User: The target is the sugar-non-specific nuclease inhibitor NuiA-like protein from Adhaeribacter.

Target sequence: MAEVNAPAVDIFMKNLQERCEGLFYLSESEYPLEPIILEVSDTAAVTNADVLKLAGQPEDAPVEVVDLPYFLRNQTADVPDPDEFIQTMVQRFRDLQAFLLAQLQEVKVYRIGRREIQVYALGKLNQSQLAGFKTTSVET

Starting minibinder: GLEELRRELEEIAEEDEEEEEEEPGASPEERLARYRRTSRRLNRAFRRAADRARSDEERAAFDAAYHDAMSGLIRRYRQ

Here is the predicted structure of the unmutated complex.
Amino acid sequence: MAEVNAPAVDIFMKNLQERCEGLFYLSESEYPLEPIILEVSDTAAVTNADVLKLAGQPEDAPVEVVDLPYFLRNQTADVPDPDEFIQTMVQRFRDLQAFLLAQLQEVKVYRIGRREIQVYALGKLNQSQLAGFKTTSVET
Amino acid sequence: GLEELRRELEEIAEEDEEEEEEEPGASPEERLARYRRTSRRLNRAFRRAADRARSDEERAAFDAAYHDAMSGLIRRYRQ
Repeated sequence: MAEVNAPAVDIFMKNLQERCEGLFYLSESEYPLEPIILEVSDTAAVTNADVLKLAGQPEDAPVEVVDLPYFLRNQTADVPDPDEFIQTMVQRFRDLQAFLLAQLQEVKVYRIGRREIQVYALGKLNQSQLAGFKTTSVET
Repeated sequence: GLEELRRELEEIAEEDEEEEEEEPGASPEERLARYRRTSRRLNRAFRRAADRARSDEERAAFDAAYHDAMSGLIRRYRQ
């Protein structure tokens, strides 16, 4: 461990957990957002194959990589005539997006597979850890 | 194990349903606060179980149970 900063990582992950609680990604289903942290040898050298392995996905699974604002475009957009619940969810997604982009470097959203797409939104927390959230998008 | 998690998730969901029935005039803010409390309880139950999962298969079963519970809660609050 070239950089040991466990209290700062713990604080980040606690904050991320609180921000994700009760959030869900609305597709053809409504999967919760789960905070995640992944150990890598060097965050500067991470490939799609590395992410597939860490996610427990087949080596030949299709992967699409998009940026975070694009992935969350429908969760952060203004909604006409929103009720309190919807408006709160929109604001929470805006806050989560801003938090991740401020705290992590090079945030990428890995969309893995088809129909039940396993989604890993990950950015560089430090030299050896990627962090963010995972969810599932059902697109049939 | 899985049966214990399912029982706990179901119990949490039932308590939320009972609380909602007891407060039919709850404001949108009060309703939202209840959603957040219940979702937090579901999540904590799930995390405790997931930390003790003994295999990838058991972990996947816990994930599925949590998704089912959260989906039910979300659908009730979205109408």

Expert: All structures and binding outcomes here are computational estimates, and none has been measured.

User: Binder Tyr35 hydrogen-bonds to the backbone of target Gly22 and rests against Gly22, Phe85 and Met89. Would you expect Tyr35 to Phe to help engagement?

Expert: No, it should hinder it badly, and no reliable complex is predicted. Phe keeps the ring but lacks the hydroxyl, so that hydrogen bond probably matters.

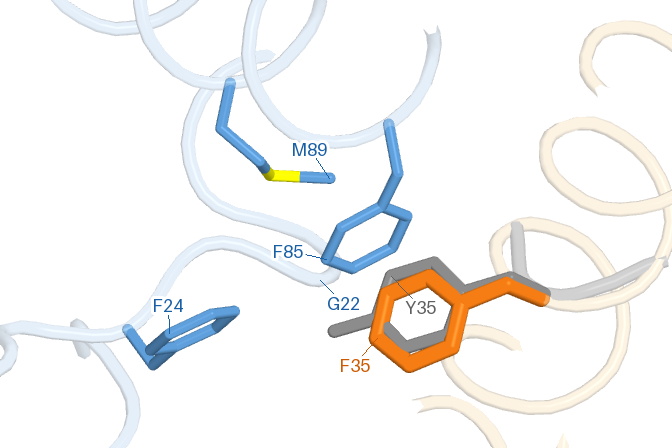
Tyr35 to Phe near target Gly22, Phe85 and Met89, with the old side chain gray, the new orange and the target blue. Dashes in these pictures mark polar contacts in a single prediction; the text goes by what most predictions agree on, which may be fewer bonds.

User: Combine Tyr35 to Phe with Asp63 to Glu and His67 to Ile. Binder Asp63 sits near the like-charged target Glu34, and His67 touches target Tyr31. Which way does affinity shift?

Expert: Steeply downward in the prediction, with no dependable pose. The missing hydroxyl could suffice, so this says little about the other changes.

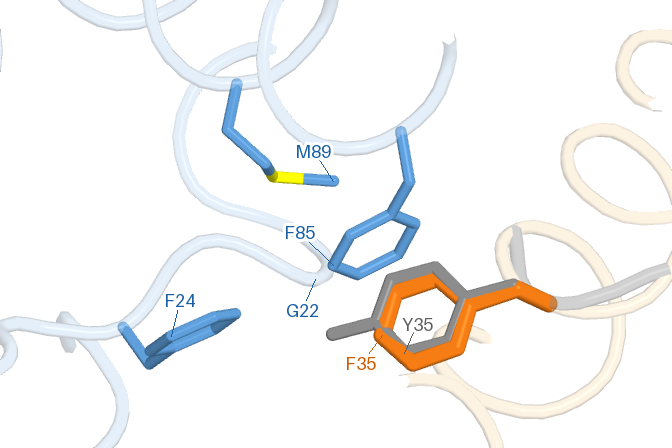
Tyr35 to Phe on the earlier pose, beside target Gly22, Phe24 and Phe85.

User: Take Leu32 to Arg, Phe46 to Leu and Arg78 to Lys. These binder residues respectively contact target Phe85 and Thr88, graze Glu34, and meet Phe24, Leu26 and Phe85. How does binding change?

Expert: It is predicted to erode severely, leaving no credible placement. A charge at binder position 32 may suit target Phe85 poorly, but no change is isolated.

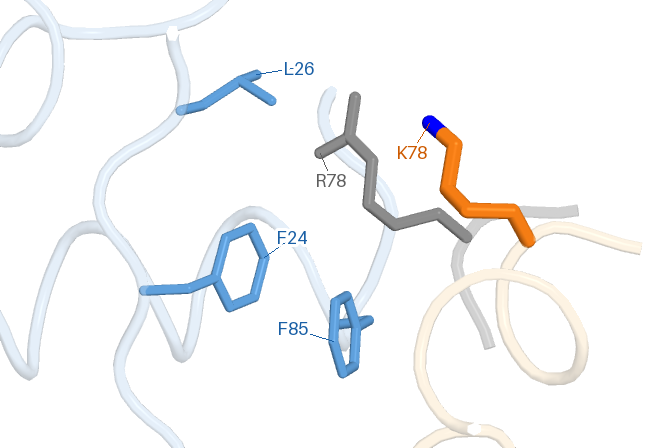
Arg78 to Lys on the earlier pose, near target Phe24, Leu26 and Phe85.

User: Binder Tyr66 lies against target Pro32. Does Tyr66 to Val keep, gain or lose binding?

Expert: It is likely to lose a great deal, and the pose becomes uncertain. Val may be too short to cover the proline, and it favors helices less.

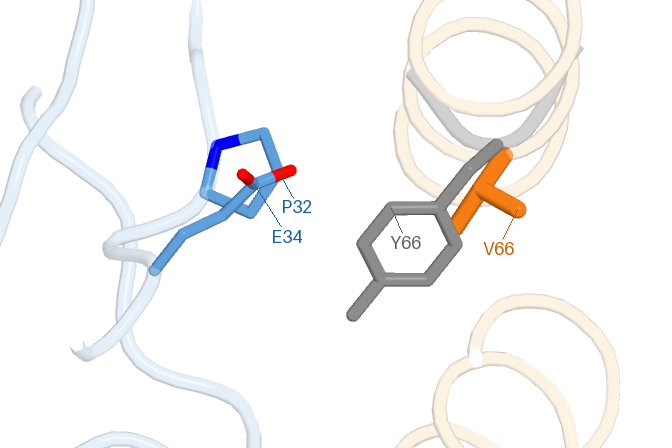
Tyr66 to Val on the earlier pose, by target Pro32 and Glu34.

User: Consider Asp63 to Glu, His67 to Ile and Ile74 to Phe. The first two binder residues neighbor target Glu34 and Tyr31, while Ile74 touches target Phe24 and Glu30. Worth it?

Expert: Probably, yes. A gain is predicted, and this becomes the working design. Binder Glu63 forms a salt bridge with target Lys134, Ile67 adds target Pro32, and Phe74 spans target Phe24, Leu26 and Phe85. Binder Met70 and Arg36 pick up target Phe24 and Arg92 respectively, although Ser71 loses its hydrogen bond to target Glu30. Longer reach and fuller hydrophobic packing plausibly help, but the changes share the credit.

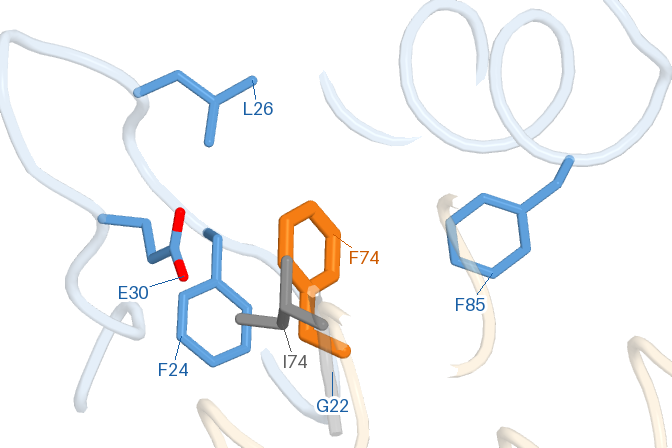
Ile74 to Phe among target Phe24, Leu26, Glu30 and Phe85.

User: Binder Tyr35 still bonds to target Gly22 and touches Phe85. Would Tyr35 to Phe help this design engage?

Expert: No, it should hinder engagement greatly, with no trustworthy pose. The added packing apparently cannot replace the hydroxyl.

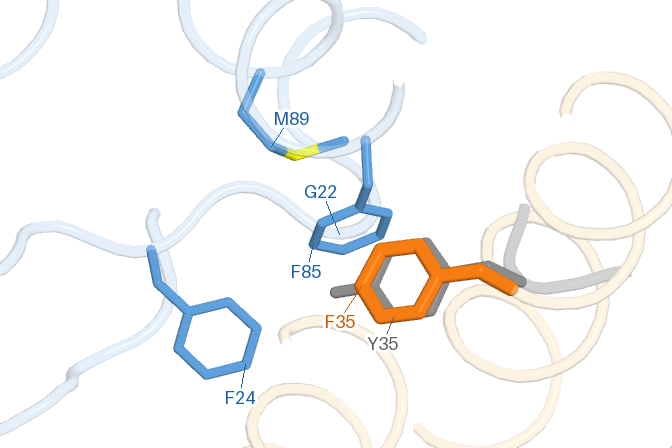
Tyr35 to Phe next to target Gly22, Phe85 and Met89.

User: Binder Asn43 hydrogen-bonds to target Gln17. Predict how Asn43 to Tyr shifts affinity.

Expert: Upward; predicted affinity rises sharply, so the working design takes Tyr43. Its ring lies against target Gln17 and Pro35, and binder Arg36 gains a salt bridge with target Glu21. Covering that surface probably outweighs one hydrogen bond, for which water competes.

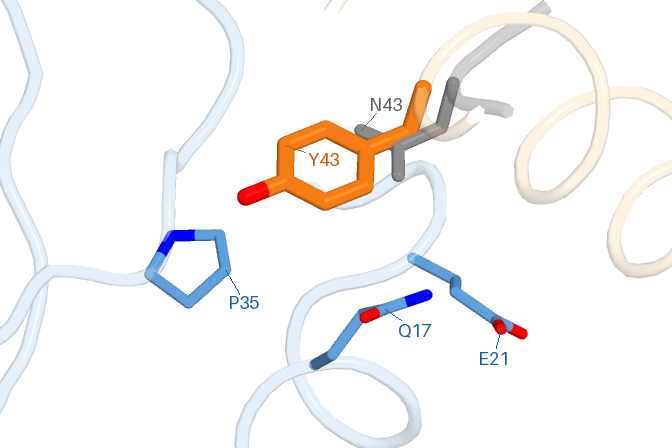
Asn43 to Tyr beside target Gln17, Glu21 and Pro35.

User: Take Glu29 to Lys, Arg40 to Glu and Phe46 to Glu. Binder Glu29 is near target Glu84, Arg40 salt-bridges target Glu21, and Phe46 brushes target Glu34. What happens to binding?

Expert: It erodes heavily in the model, which finds no convincing complex. Both new glutamates would face target acids, possibly overwhelming any benefit from the lysine.

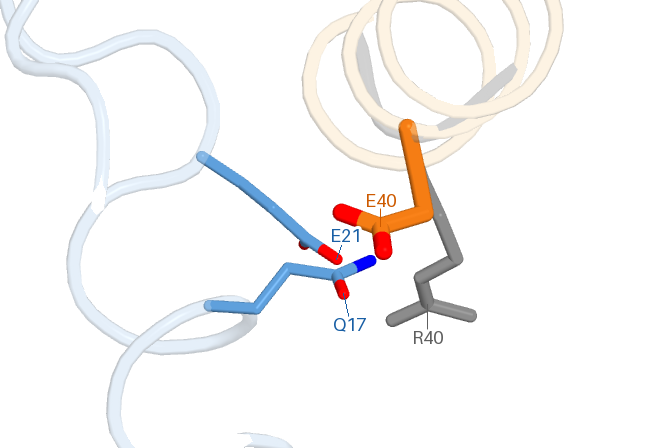
Arg40 to Glu on the earlier pose, near target Gln17 and Glu21.

User: Binder Met70 touches target Phe24, Tyr77 touches target Phe85, and Tyr35 holds target Gly22. Do Tyr35 to Phe, Met70 to Asn and Tyr77 to His together keep, gain or lose binding?

Expert: They likely lose much of it, with no reliable pose. More polar residues may suit the target's phenylalanines poorly, but the lost hydroxyl could explain everything.

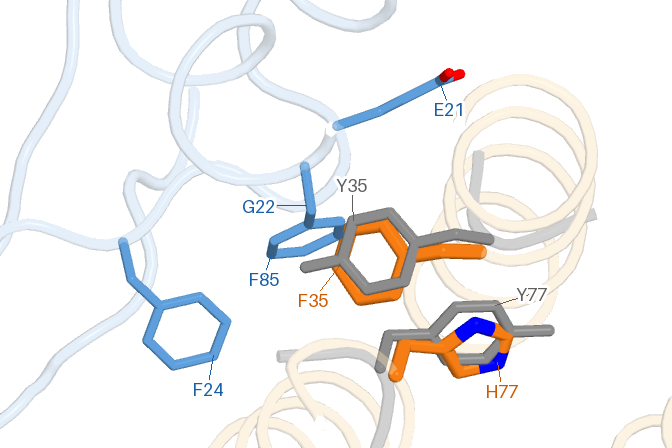
Tyr35 to Phe and Tyr77 to His on the earlier pose, around target Gly22, Phe24 and Phe85.

User: Consider Glu29 to Asp, Leu32 to Thr and Arg36 to Val. Binder Glu29 neighbors target Glu84, and Leu32 covers target Phe85 and Thr88. Arg36 bonds to the target's Glu18 backbone, pairs with Glu21 and touches Arg92. Worthwhile?

Expert: Probably not; binding is predicted to fall a long way. Binder Asp29 remains near target Glu84, Thr32 keeps only target Thr88, and Val36 merely skims target Arg92. The shorter side chains seem to sacrifice packing and polar bonds without removing the repulsion between acids.

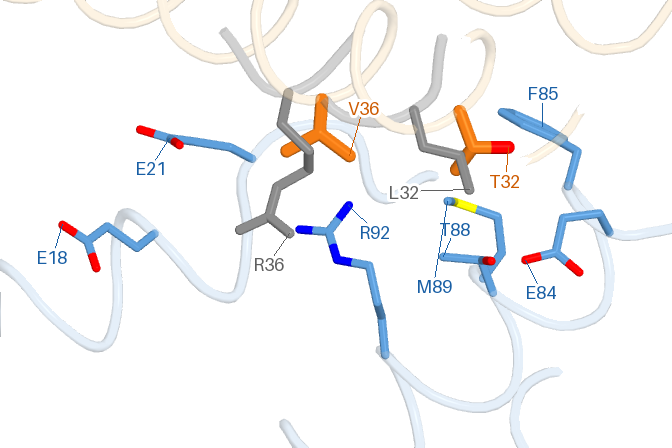
Leu32 to Thr and Arg36 to Val facing target Glu18, Glu21, Phe85, Thr88 and Arg92.

User: Binder Arg36 holds target Glu18 and Glu21, Phe74 contacts target Phe24, Leu26, Glu30 and Phe85, and Arg78 now salt-bridges target Glu30. Would Arg36 to Tyr, Phe74 to Leu and Arg78 to Lys help?

Expert: No, they should hinder engagement severely, and the placement is uncertain. Tyr cannot form a salt bridge and Leu fills less space, though the causes cannot be separated.

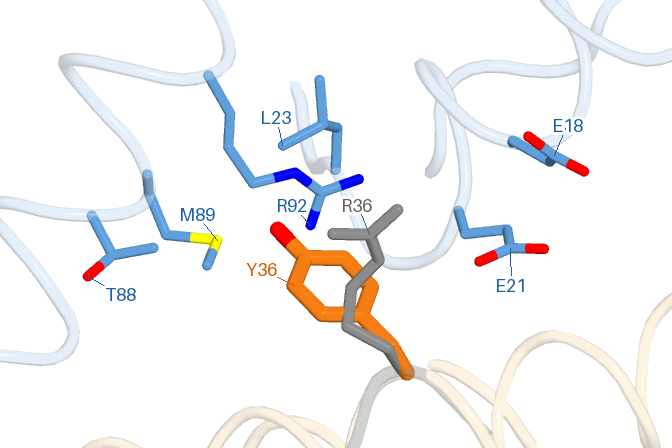
Arg36 to Tyr on the earlier pose, near target Glu18, Glu21 and Arg92.

User: Binder Arg75 leans on target Glu30 and forms a salt bridge with it. Where does Arg75 to Ala send affinity?

Expert: Far downward, by prediction. Ala makes no lasting contact, while binder Glu63 and Ser71 lose their packing against target Glu34 and Phe24 respectively. The arginine probably steadies this helix on the target.

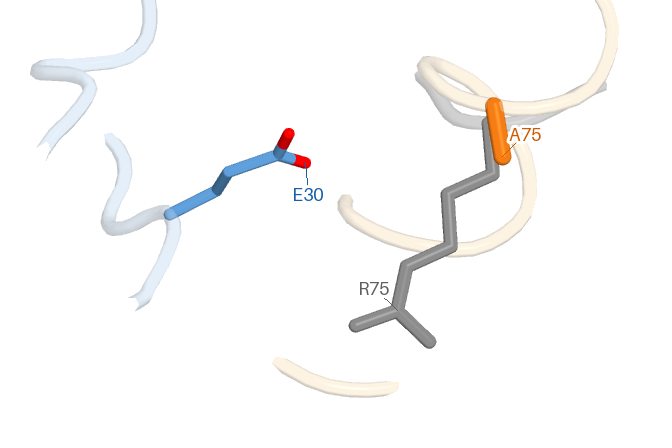
Arg75 to Ala opposite target Glu30.

User: Take Arg40 to Lys, Phe46 to His and Glu63 to Asp. These binder residues respectively pair with target Glu21, graze Glu34 and pair with Lys134. How does binding respond?

Expert: It is expected to erode greatly. None of the new residues holds a steady contact. Binder Ser71 also leaves target Phe24, and Arg78 loses its bridge to target Glu30. Preserving charge may not suffice when reach and shape change.

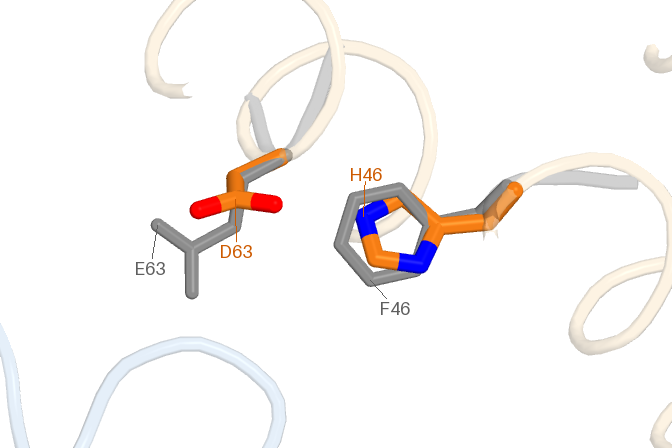
Glu63 to Asp and Phe46 to His, with the old binder laid onto the new pose and no target residue close enough to draw.

User: Binder Phe74 nestles among target Phe24, Leu26, Glu30 and Phe85. Does Phe74 to Tyr keep, gain or lose binding?

Expert: A large loss is likely. Tyr touches the same residues, so the contacts don't explain it. Burying a hydroxyl in this mostly nonpolar spot may be costly.

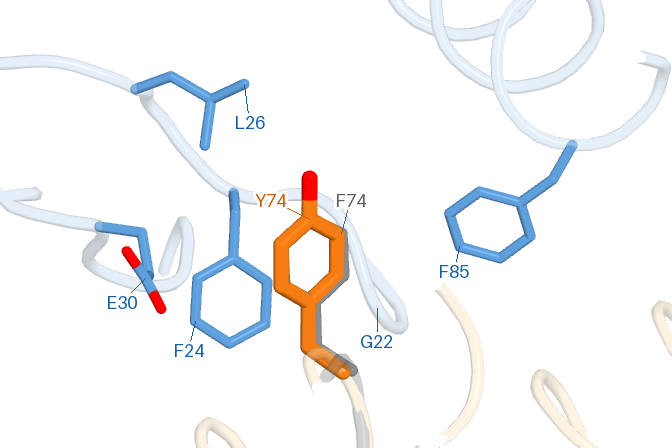
Phe74 to Tyr among target Phe24, Leu26, Glu30 and Phe85.

User: Consider Pro28 to Arg, Tyr43 to Ile and Glu63 to Asp. Binder Pro28 touches target Glu84, Tyr43 covers target Gln17 and Pro35, and Glu63 bridges to target Lys134. Worth trying?

Expert: Probably not; predicted binding drops steeply, with no dependable pose. Losing the ring or shortening the acid could contribute, as could removing proline from near a helix's start.

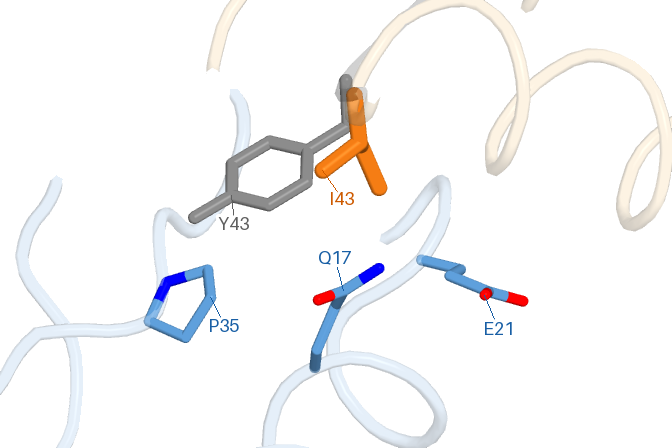
Tyr43 to Ile on the earlier pose, by target Gln17, Glu21 and Pro35.

User: Binder Ser71 touches target Phe24. Would you expect Ser71 to Leu to help?

Expert: No, it should hinder engagement considerably. Leu contacts target Phe24 and Glu30, but binder Phe74 and Arg75 stop packing against that glutamate. The extra bulk probably crowds them out.

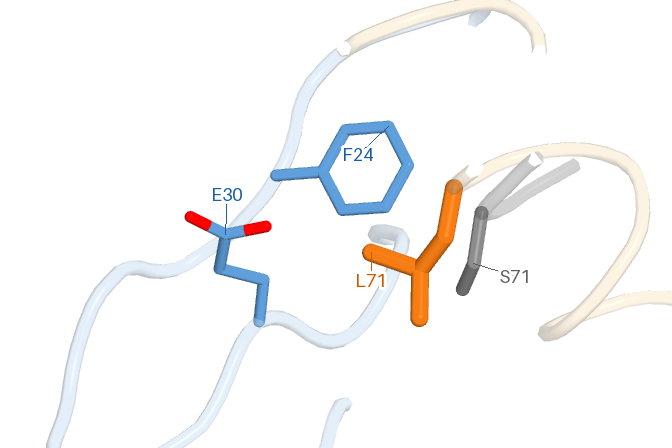
Ser71 to Leu between target Phe24 and Glu30.

User: Which design is best overall, and what does this target want?

Expert: The working design from round seven carries Asn43 to Tyr, Asp63 to Glu, His67 to Ile and Ile74 to Phe. It is predicted to bind far better than the start, with a confidently modelled interface.

Its sequence is: GLEELRRELEEIAEEDEEEEEEEPGASPEERLARYRRTSRRLYRAFRRAADRARSDEERAAFEAAYIDAMSGLFRRYRQ

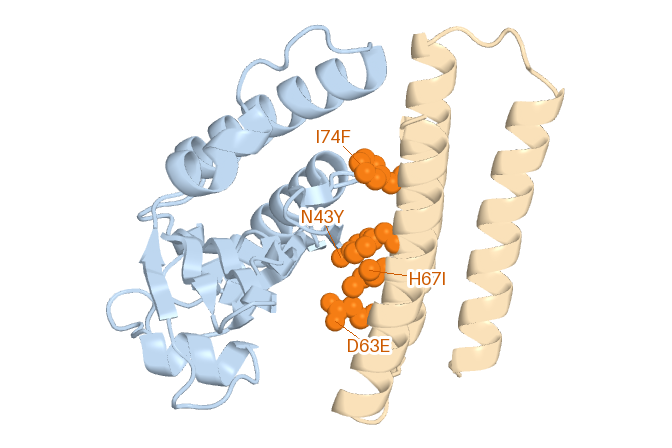
The final complex, target pale blue and binder pale orange, with changed side chains as orange spheres.

The predictions favor two binder helices combining hydrophobic cover with well-placed polar groups. Single changes support Tyr35 for the target's Gly22 backbone, Tyr43 over target Gln17 and Pro35, Phe74 against target Phe24, Leu26 and Phe85, Arg75 for target Glu30, and a small residue at binder position 71. Binder Tyr66 also seems worth keeping, though it was tested only in the starting design.

Grouped changes suggest, less firmly, binder arginines at 36 and 40 for target Glu21, Glu63 for target Lys134, and nonpolar Leu32 and Ile67 for target Phe85 and Pro32 respectively. On the binder, the predictions argue against removing the hydroxyl at 35, adding one at 74, crowding position 71, shortening salt-bridging side chains, or placing new acids opposite the target's glutamates.